Designing a nanobody against a MarR family regulator

The starting design is a 116-residue nanobody set against a MarR family winged helix-turn-helix transcriptional regulator from Alteromonadales. Every structure here, and every gain, loss or tie, is a computational estimate and not a measurement.

Target sequence: MNQFKLVESIFKFMKQFRTRLDEELVLAEIDFSPAFMKILKMVEKIPDCNAQKITSIFEKDKALITRIIKDMVSHELLTQNRDKKDSRVKILCLTDKGIDTLKTFRIIEDKIEKSMVLNISPDDLEIFVNVLNKIRNELS

Starting nanobody: QVQLQESGGGLVQAGGSLRLSCAASGNINSNYYMGWYRQAPGKEREFVAGILSSFPSYADSVKGRFTISRDNAKNTVYLQMNSLKPEDTAVYYCAAYDLDLDETYWGQGTQVTVSS

Predicted complex (target, then binder):
């Protein structure tokens, strides 16, 4: 049995997935950095979300993330309003455009995943996911 | 994939306290938004408290009475509930939202009953 190039194969897969995702985003006229998707999800899921909560997740450069948030506000994906109880705190909320953008991202991701597995049996997929989980456990 | 198990529920008199625990089977790290939700009979599940990294959030109805905390070494999230009211009676659920995978994992729930 030939030795598997596991790490190289995973990186190649991720590159191919990213390329397809970018193509679909261009078709949907979504022209924002990949990082804003994670920020949209955080604002959706985290009550009373603010920039400090968001930057706490990114290991580096809080100034860069703050700048991205500011850009997302200027593009009307987010609103930022002062908290009535503490005017130094600015609360982030999704706009209707932000909600629609996040929904479009999720639809695109689902579309690509569906096409990736179209000709793969559910049994093979189950084995694949189980093996990936075991590999992840060894790395943790 | 994270499996969550709540404990610490029970029957308590109004004004009393309970501490809920949520043990996770996998590693939970700062990239998980951990939360507590509750559902009373005939009502929709509602947010109670959550924590991202070291930053807690609370529903208005529990602010000042409930405290969420997180012990990453024990893979456990706690909800300290003080000054309990009959209105707090519900099944309490632990939830973990994985920010990378956009997936939410739910516990089975623990009953909290506050008698007058």
């Amino acid at each position: 049995m030939n030795q598997f190039k596991l790490v190289e194969s995973i990186f190649k897969f991720m590159k191919q997935f990213r390329t397809r995702l970018d193509e679909e985003l261009v078709l949907a006229e979504i022209d924002f950095s990949p990082a804003f998707m994670k920020i949209l999800k955080m604002v959706e899921k985290i009550p009373d979300c603010n920039a400090q909560k968001i930057t706490s997740i990114f290991e580096k450069d809080k100034a860069l993330i703050t700048r991205i948030i500011k850009d997302m506000v200027s593009h009307e994906l987010l609103t930022q309003n002062r908290d009535k109880k503490d005017s130094r705190v600015k609360i982030l909320c999704l706009t209707d455009k932000g909600i629609d953008t996040l929904k479009t991202f999720r639809i695109i991701e689902d579309k690509i995943e569906k096409s990736m597995v179209l000709n793969i049996s559910p049994d093979d997929l189950e084995i694949f996911v189980n093996v990936l989980n075991k590999i992840r456990n060894e790395l943790s | 994939q994270v499996q969550l198990q709540e404990s610490g529920g029970g029957l308590v008199q109004a004004g009393g306290s309970l501490r809920l625990s949520c043990a996770a089977s996998g590693n939970i790290n700062s990239n998980y938004y951990m939360g507590w939700y509750r559902q009373a009979p005939g009502k929709e599940r509602e947010f109670v408290a959550g924590i991202l990294s070291s930053f807690p959030s609370y529903a208005d109805s529990v602010k000042g009475r409930f405290t969420i905390s997180r012990d990453n070494a024990k893979n456990t999230v706690y909800l300290q509930m003080n000054s309990l009211k009959p209105e707090d009676t519900a099944v309490y659920y632990c939830a973990a939202y994985d920010l990378d995978l956009d997936e939410t994992y739910w516990g089975q729930g623990t009953q909290v009953t506050v008698s007058s």

Numbering runs sequentially along each chain, with no antibody scheme applied. The nanobody sits on a lysine-rich helical surface and an adjoining loop. In CDR1, Asn31 hydrogen-bonds to target Lys38, while Tyr33 and framework Phe47 meet the loop at target Pro47. CDR2 lies along target Ile46, Pro47, Gln52, Lys53, Ser56 and Ile57. CDR3 covers target Lys41, Met42 and Lys45 and forms salt bridges with target Lys38 and Arg106. Each round changes the nanobody and compares it with the baseline, the best design so far.

Round 1. Asn31Gln lengthens the CDR1 amide that bonds to target Lys38, and Tyr33Phe removes the hydroxyl from the ring resting on target Ile46 and Pro47. Is binding enhanced? Prediction: no, it is essentially unaltered. Gln31 still bonds to the lysine, and Phe33 covers the same residues, which suggests that the ring can do this job without its hydroxyl. The starting design remains the baseline.

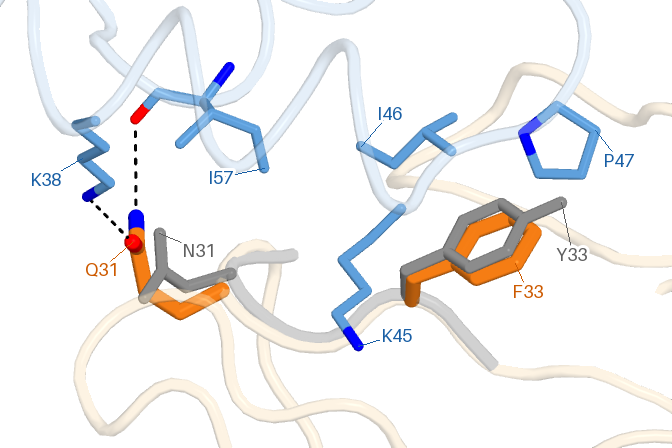
Asn31Gln and Tyr33Phe near target Lys38, Ile46 and Pro47, with old side chains gray, new ones orange and target residues blue. Here and below, any dashes link polar atoms that lie close in one sampled model; only those that persist from model to model count as bonds in the text.

Round 2. Asp102Ser replaces a CDR3 acid that lies against target Lys41 and forms a salt bridge with target Arg106. Would swapping the baseline for this variant improve our hit? Prediction: no, it is a large setback. The variant has no reliable placement on the target. Serine can hydrogen-bond, but it probably cannot stand in for a negative charge between basic side chains.

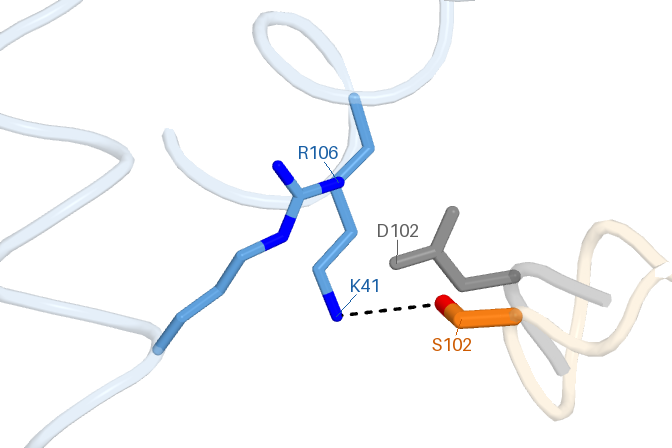
Asp102Ser with target Lys41 and Arg106.

Round 3. Ser53Phe puts a large ring in CDR2, where serine only grazes target Ser56. Does this represent an improvement in binding? Prediction: no, a severe regression. No convincing complex emerges. The serine's faint contact does not explain this, though a bulky side chain might disturb the loop's shape.

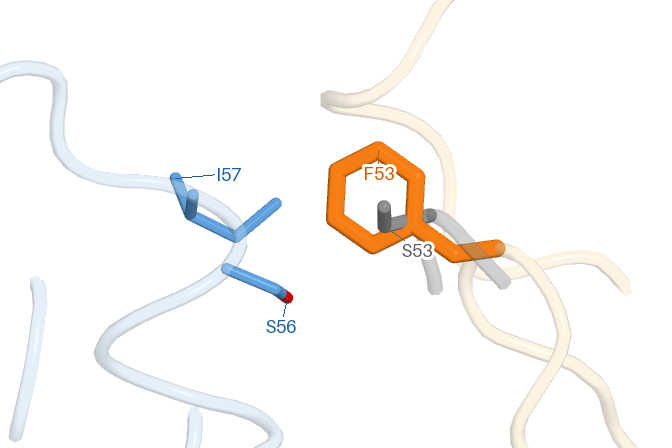
Ser53Phe with target Ser56 and Ile57.

Round 4. Leu52His and Phe55Gln make CDR2 more polar. The leucine nestles against target Ile46, Lys53 and Ile57, and the phenylalanine lies over target Gln52, Lys53 and Ser56. Is this a gain-of-affinity pair? Prediction: no, it greatly reduces affinity. The binding mode becomes uncertain. Histidine may be a poor partner for the isoleucines, but its effect cannot be separated from that of Gln55.

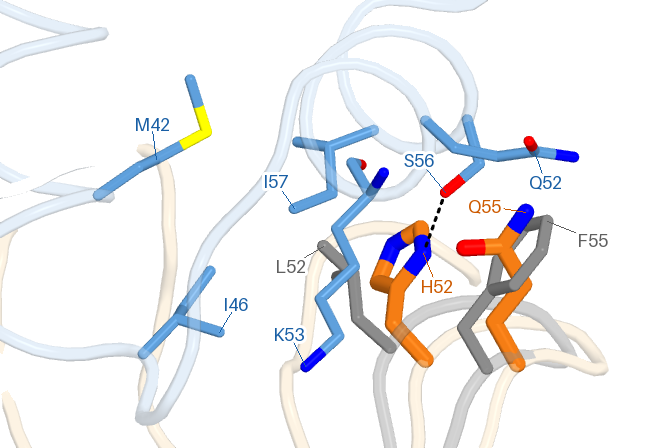
Leu52His and Phe55Gln with target Ile46, Gln52, Lys53, Ser56 and Ile57.

Round 5. Pro56Asp places an acid in CDR2, where proline brushes target Lys53. Is the variant better, worse or tied? Prediction: far worse. It finds no dependable position, despite the lysine nearby. Proline restricts the backbone, so its role may be to hold its neighbours in place.

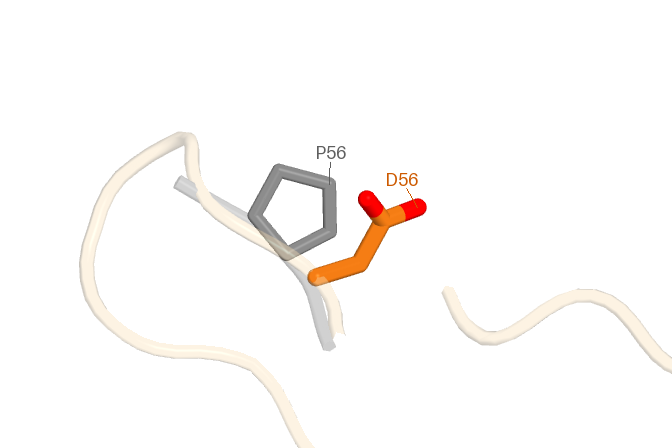
Pro56Asp, with no target residue close enough to be drawn.

Round 6. Phe55Trp enlarges the CDR2 ring lying over target Gln52, Lys53 and Ser56. Does this damage the interface? Prediction: yes, binding likely suffers badly. The modelled complex is no longer trustworthy. Tryptophan keeps the aromatic character, so its extra bulk or different shape is the likely difficulty.

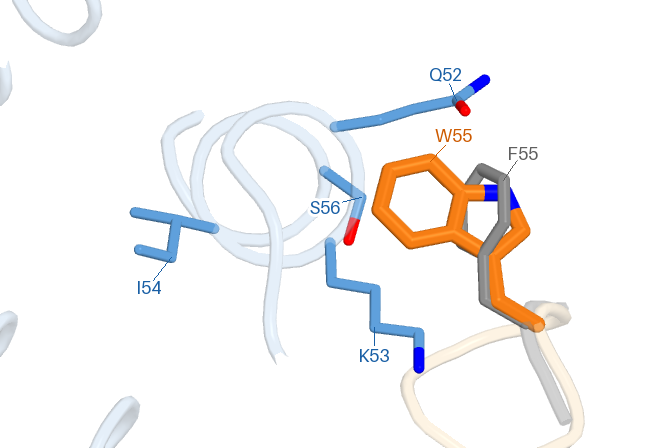
Phe55Trp, laid onto the earlier design's pose, with target Gln52, Lys53 and Ser56.

Round 7. Asp102Gly removes the CDR3 side chain that meets target Lys41 and Arg106. Is binding enhanced? Prediction: no, it is greatly diminished. As with serine, no clear docking arrangement survives. Glycine may also loosen the loop, but the loss common to both variants is the carboxylate, which points to the charge pairing as important.

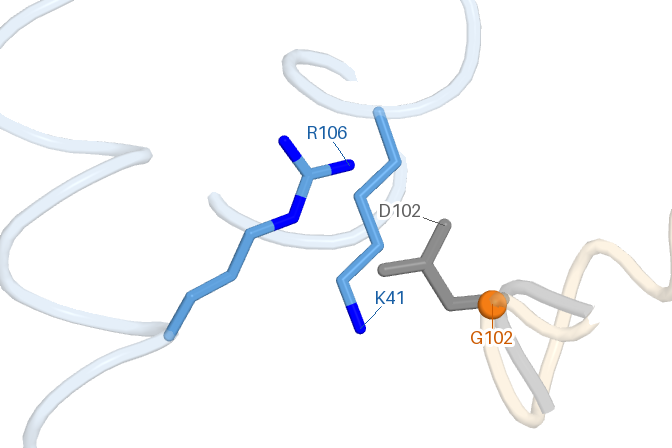
Asp102Gly with target Lys41 and Arg106.

Round 8. Asp100Gly removes the CDR3 acid paired with target Lys38, and Thr104Gln lengthens a residue that only skims target Lys45. Would adopting this variant improve our hit? Prediction: no, it is a major setback. The nanobody cannot be placed with confidence. Lost charge, a more flexible loop or the new glutamine could each contribute, so this does not establish that the salt bridge is needed.

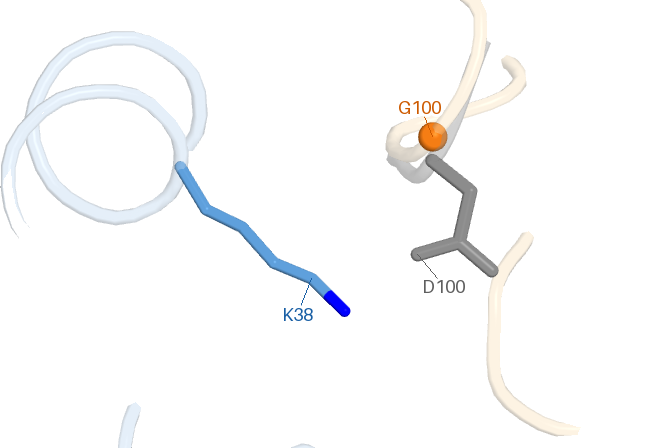
Asp100Gly with target Lys38.

Round 9. Phe55Met, Ser57Ala and Tyr97Glu span CDR2 and CDR3. Phe55 covers target Gln52, Lys53 and Ser56; Ser57 hydrogen-bonds to target Lys53 and the backbone of target Pro47; Tyr97 leans on target Lys45. Do these changes represent an improvement in binding? Prediction: no, a steep regression. No credible pose remains. Alanine cannot make the serine's side-chain bonds, and two rings disappear at the same time, so the cause is unresolved.

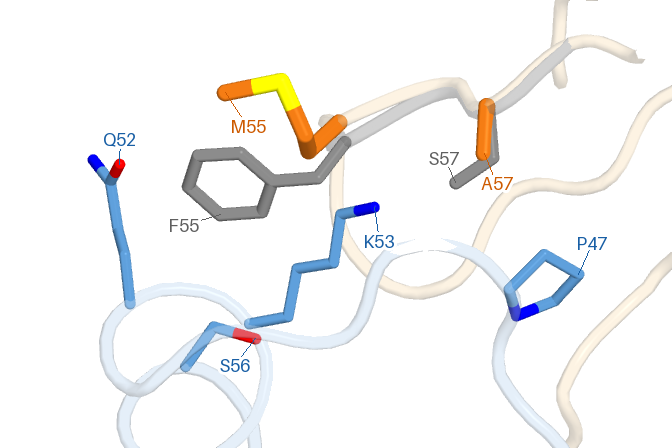
Phe55Met and Ser57Ala, laid onto the earlier design's pose, with target Pro47, Gln52, Lys53 and Ser56.

Round 10. Ser53Ala trims the CDR2 residue at the edge of target Ser56, and Tyr97Leu replaces the CDR3 ring against target Lys45. Does the pair raise affinity? Prediction: no, affinity falls sharply. The fit to the target is left undefined. A flat ring may cradle the lysine's long side chain better than leucine does, although the missing serine hydroxyl could matter too.

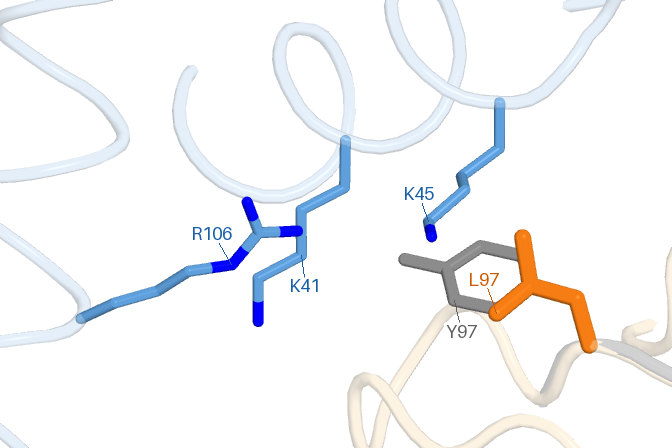
Tyr97Leu, laid onto the earlier design's pose, with target Lys41, Lys45 and Arg106.

Round 11. Asn27Thr and Asn31Tyr alter CDR1, and Pro56Asp alters CDR2. Asn27 has a glancing contact with target Ser140, Asn31 bonds to target Lys38, and Pro56 brushes target Lys53. Is the variant better, worse or tied? Prediction: much worse. It yields no reliable complex. Pro56Asp has that effect alone in round 5, so little can be learned about the CDR1 changes.

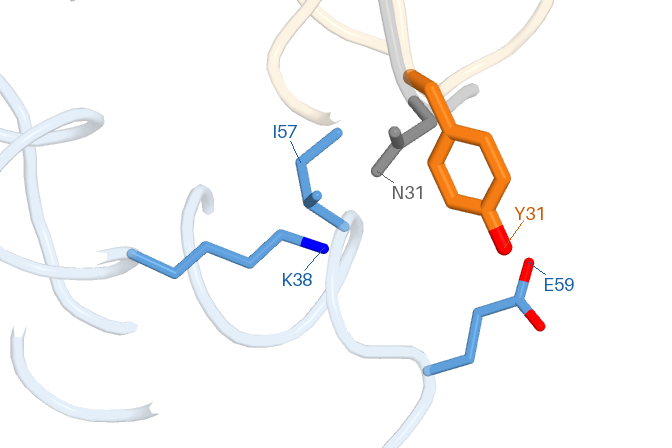
Asn31Tyr with target Lys38, Ile57 and Glu59.

Round 12. Asn31Gln and Tyr33Phe are joined by Ser57Thr in CDR2. Asn31 bonds to target Lys38, Tyr33 rests on target Ile46 and Pro47, and Ser57 bonds to target Lys53 and the Pro47 backbone. Does this combination damage the interface? Prediction: no, it likely benefits binding. Thr57 keeps the bond to target Lys53 and trades the backbone bond for packing against target Pro47 and Asp48. Gln31 keeps its lysine partner and also reaches the backbone of target Ile57, while Phe33 sits as before. Since the CDR1 pair only ties in round 1, threonine appears to make the difference in this setting, perhaps by adding a methyl group while retaining the hydroxyl. All three changes enter the baseline.

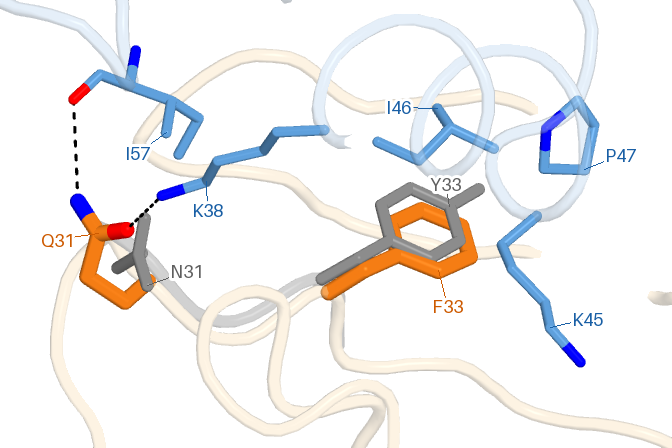
Asn31Gln and Tyr33Phe with target Lys38, Ile46, Pro47 and Ile57.

Round 13. Asn29Asp adds a negative charge at a CDR1 position with no lasting target contact. Is binding enhanced? Prediction: yes, it is enhanced. Asp29 makes no consistent contact either, so direct interactions do not explain the gain. Longer-range attraction to the basic surface or an effect on loop shape is possible. The change is carried forward.

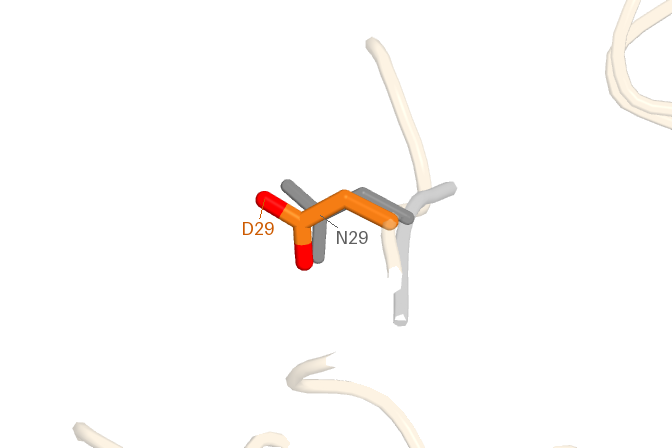
Asn29Asp, with no target residue near enough to be drawn.

Round 14. Leu52Phe in CDR2 comes with Leu99Glu and Asp102Leu in CDR3. In the baseline, Leu52 meets target Lys53 and Ile57, Leu99 meets target Met42 and Ile57, and Asp102 forms salt bridges with target Lys41 and Arg106. Would switching to this variant improve our hit? Prediction: no, it is a heavy setback. No well-defined binding mode remains. Losing Asp102 may be enough, judging by rounds 2 and 7, so the other changes cannot be assessed individually.

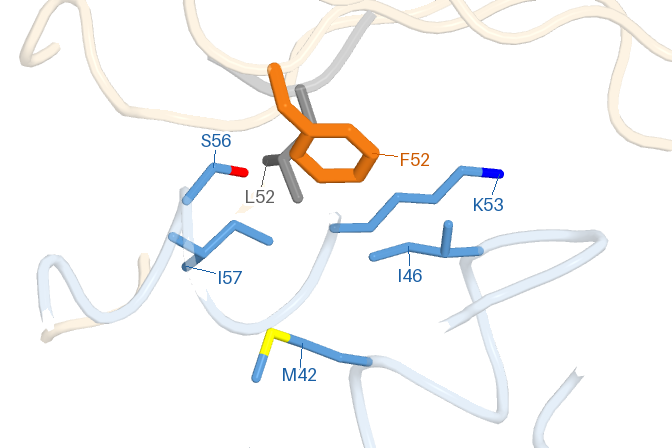
Leu52Phe with target Met42, Ile46, Lys53 and Ile57.

Round 15. Ser53Gly and Pro56Ala change CDR2 residues that lightly touch target Ser56 and Lys53, respectively, while Tyr97Asn replaces the CDR3 ring on target Lys45. Does this represent an improvement in binding? Prediction: no, a large regression. The pose is again in doubt. A floppier CDR2 and lost ring packing are both plausible causes, and the baseline stands.

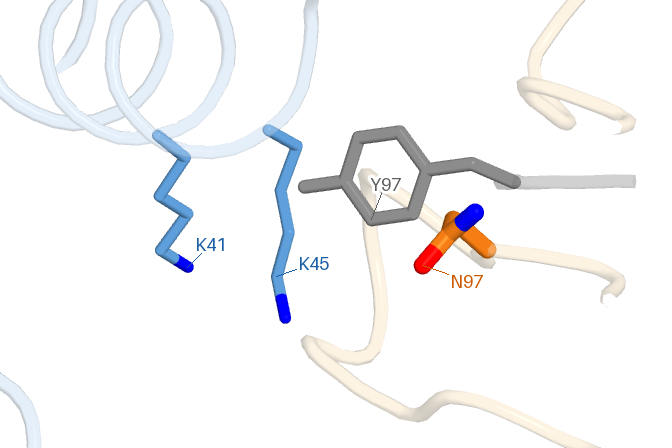
Tyr97Asn with target Lys41 and Lys45.

Round 16. Leu99Asp puts an acid in CDR3, where leucine sits against target Met42 and Ile57. Is this a gain-of-affinity change? Prediction: no, it reduces affinity. Asp99 forms a salt bridge with target Lys38 and still touches target Ile57, and the nanobody's Leu52 picks up target Ile46. The contact with target Met42 disappears, however. The new charge pair apparently fails to repay the loss of hydrophobic packing, and Leu99 stays.

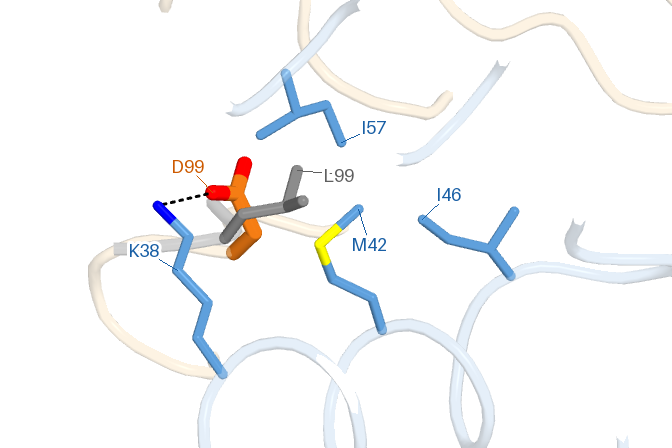
Leu99Asp with target Lys38, Met42, Ile46 and Ile57.

Round 17. Leu52Val shortens the CDR2 side chain against target Lys53 and Ile57, and Phe55Asp replaces the ring over target Gln52, Lys53 and Ser56 with an acid. Is the variant better, worse or tied? Prediction: better. Val52 packs against target Ile46, Lys53 and Ile57, while Asp55 lies against target Lys53 and forms a salt bridge with it. Elsewhere, Gln31 bonds to target Glu59, Tyr32 meets target Ile57, and Leu99 reaches target Lys41. Thr57 loses its packing on target Pro47, and Asp100 loses its salt bridge with target Lys38. Smaller side chains may let the nanobody settle differently, with aspartate supplying a charge that glutamine, methionine and tryptophan lack. Neither change is tested alone, so the credit belongs to the pair, and both are kept.

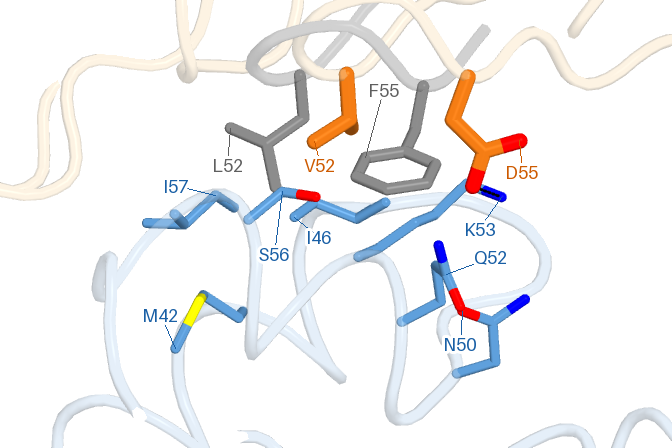
Leu52Val and Phe55Asp with target Ile46, Gln52, Lys53, Ser56 and Ile57.

The round 17 design is the best overall. It carries Asn29Asp, Asn31Gln, Tyr33Phe, Leu52Val, Phe55Asp and Ser57Thr, and is predicted to bind far better than the start, with a confidently modelled interface. Its framework also approaches target Lys85, which forms a salt bridge with the nanobody's Asp60 but lies close to its like-charged Lys63.

Final nanobody: QVQLQESGGGLVQAGGSLRLSCAASGNIDSQYFMGWYRQAPGKEREFVAGIVSSDPTYADSVKGRFTISRDNAKNTVYLQMNSLKPEDTAVYYCAAYDLDLDETYWGQGTQVTVSS

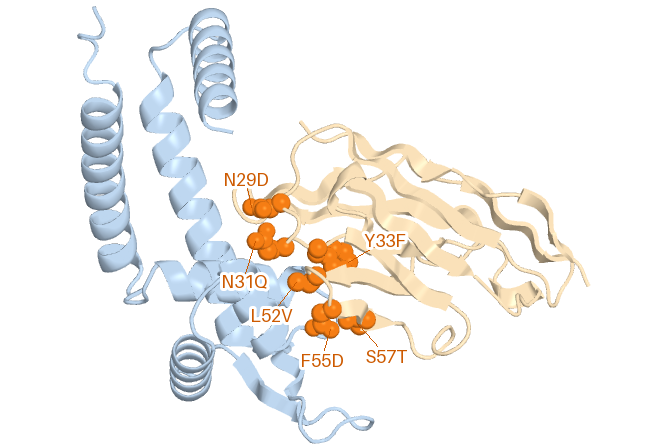
The whole final complex, with the target pale blue, the nanobody pale orange and side chains that differ from the start as orange spheres.

For this target, the predictions favor hydrophobic packing flanked by well-placed acids. On the nanobody, that means a compact aliphatic residue at 52 against target Ile46 and Ile57, leucine at 99 against target Met42, and aromatic rings at 32, 33 and 47 against target Ile57, Ile46 and Pro47. Asp102 facing target Lys41 and Arg106 is the best-supported charge pairing. Target Lys53 is well served by Thr57 and by Asp55, the latter in company with Val52. Gln31 offers a hydrogen bond to target Glu59, and Asp29 helps without a direct contact.

The predictions argue against removing the acid at 102, placing large rings at 53 or 55, and putting aspartate at 56 or 99, so a nearby lysine is not reason enough to add an acid. They also favor keeping Ser53, Pro56 and Tyr97, although Tyr97 is only ever replaced alongside other changes.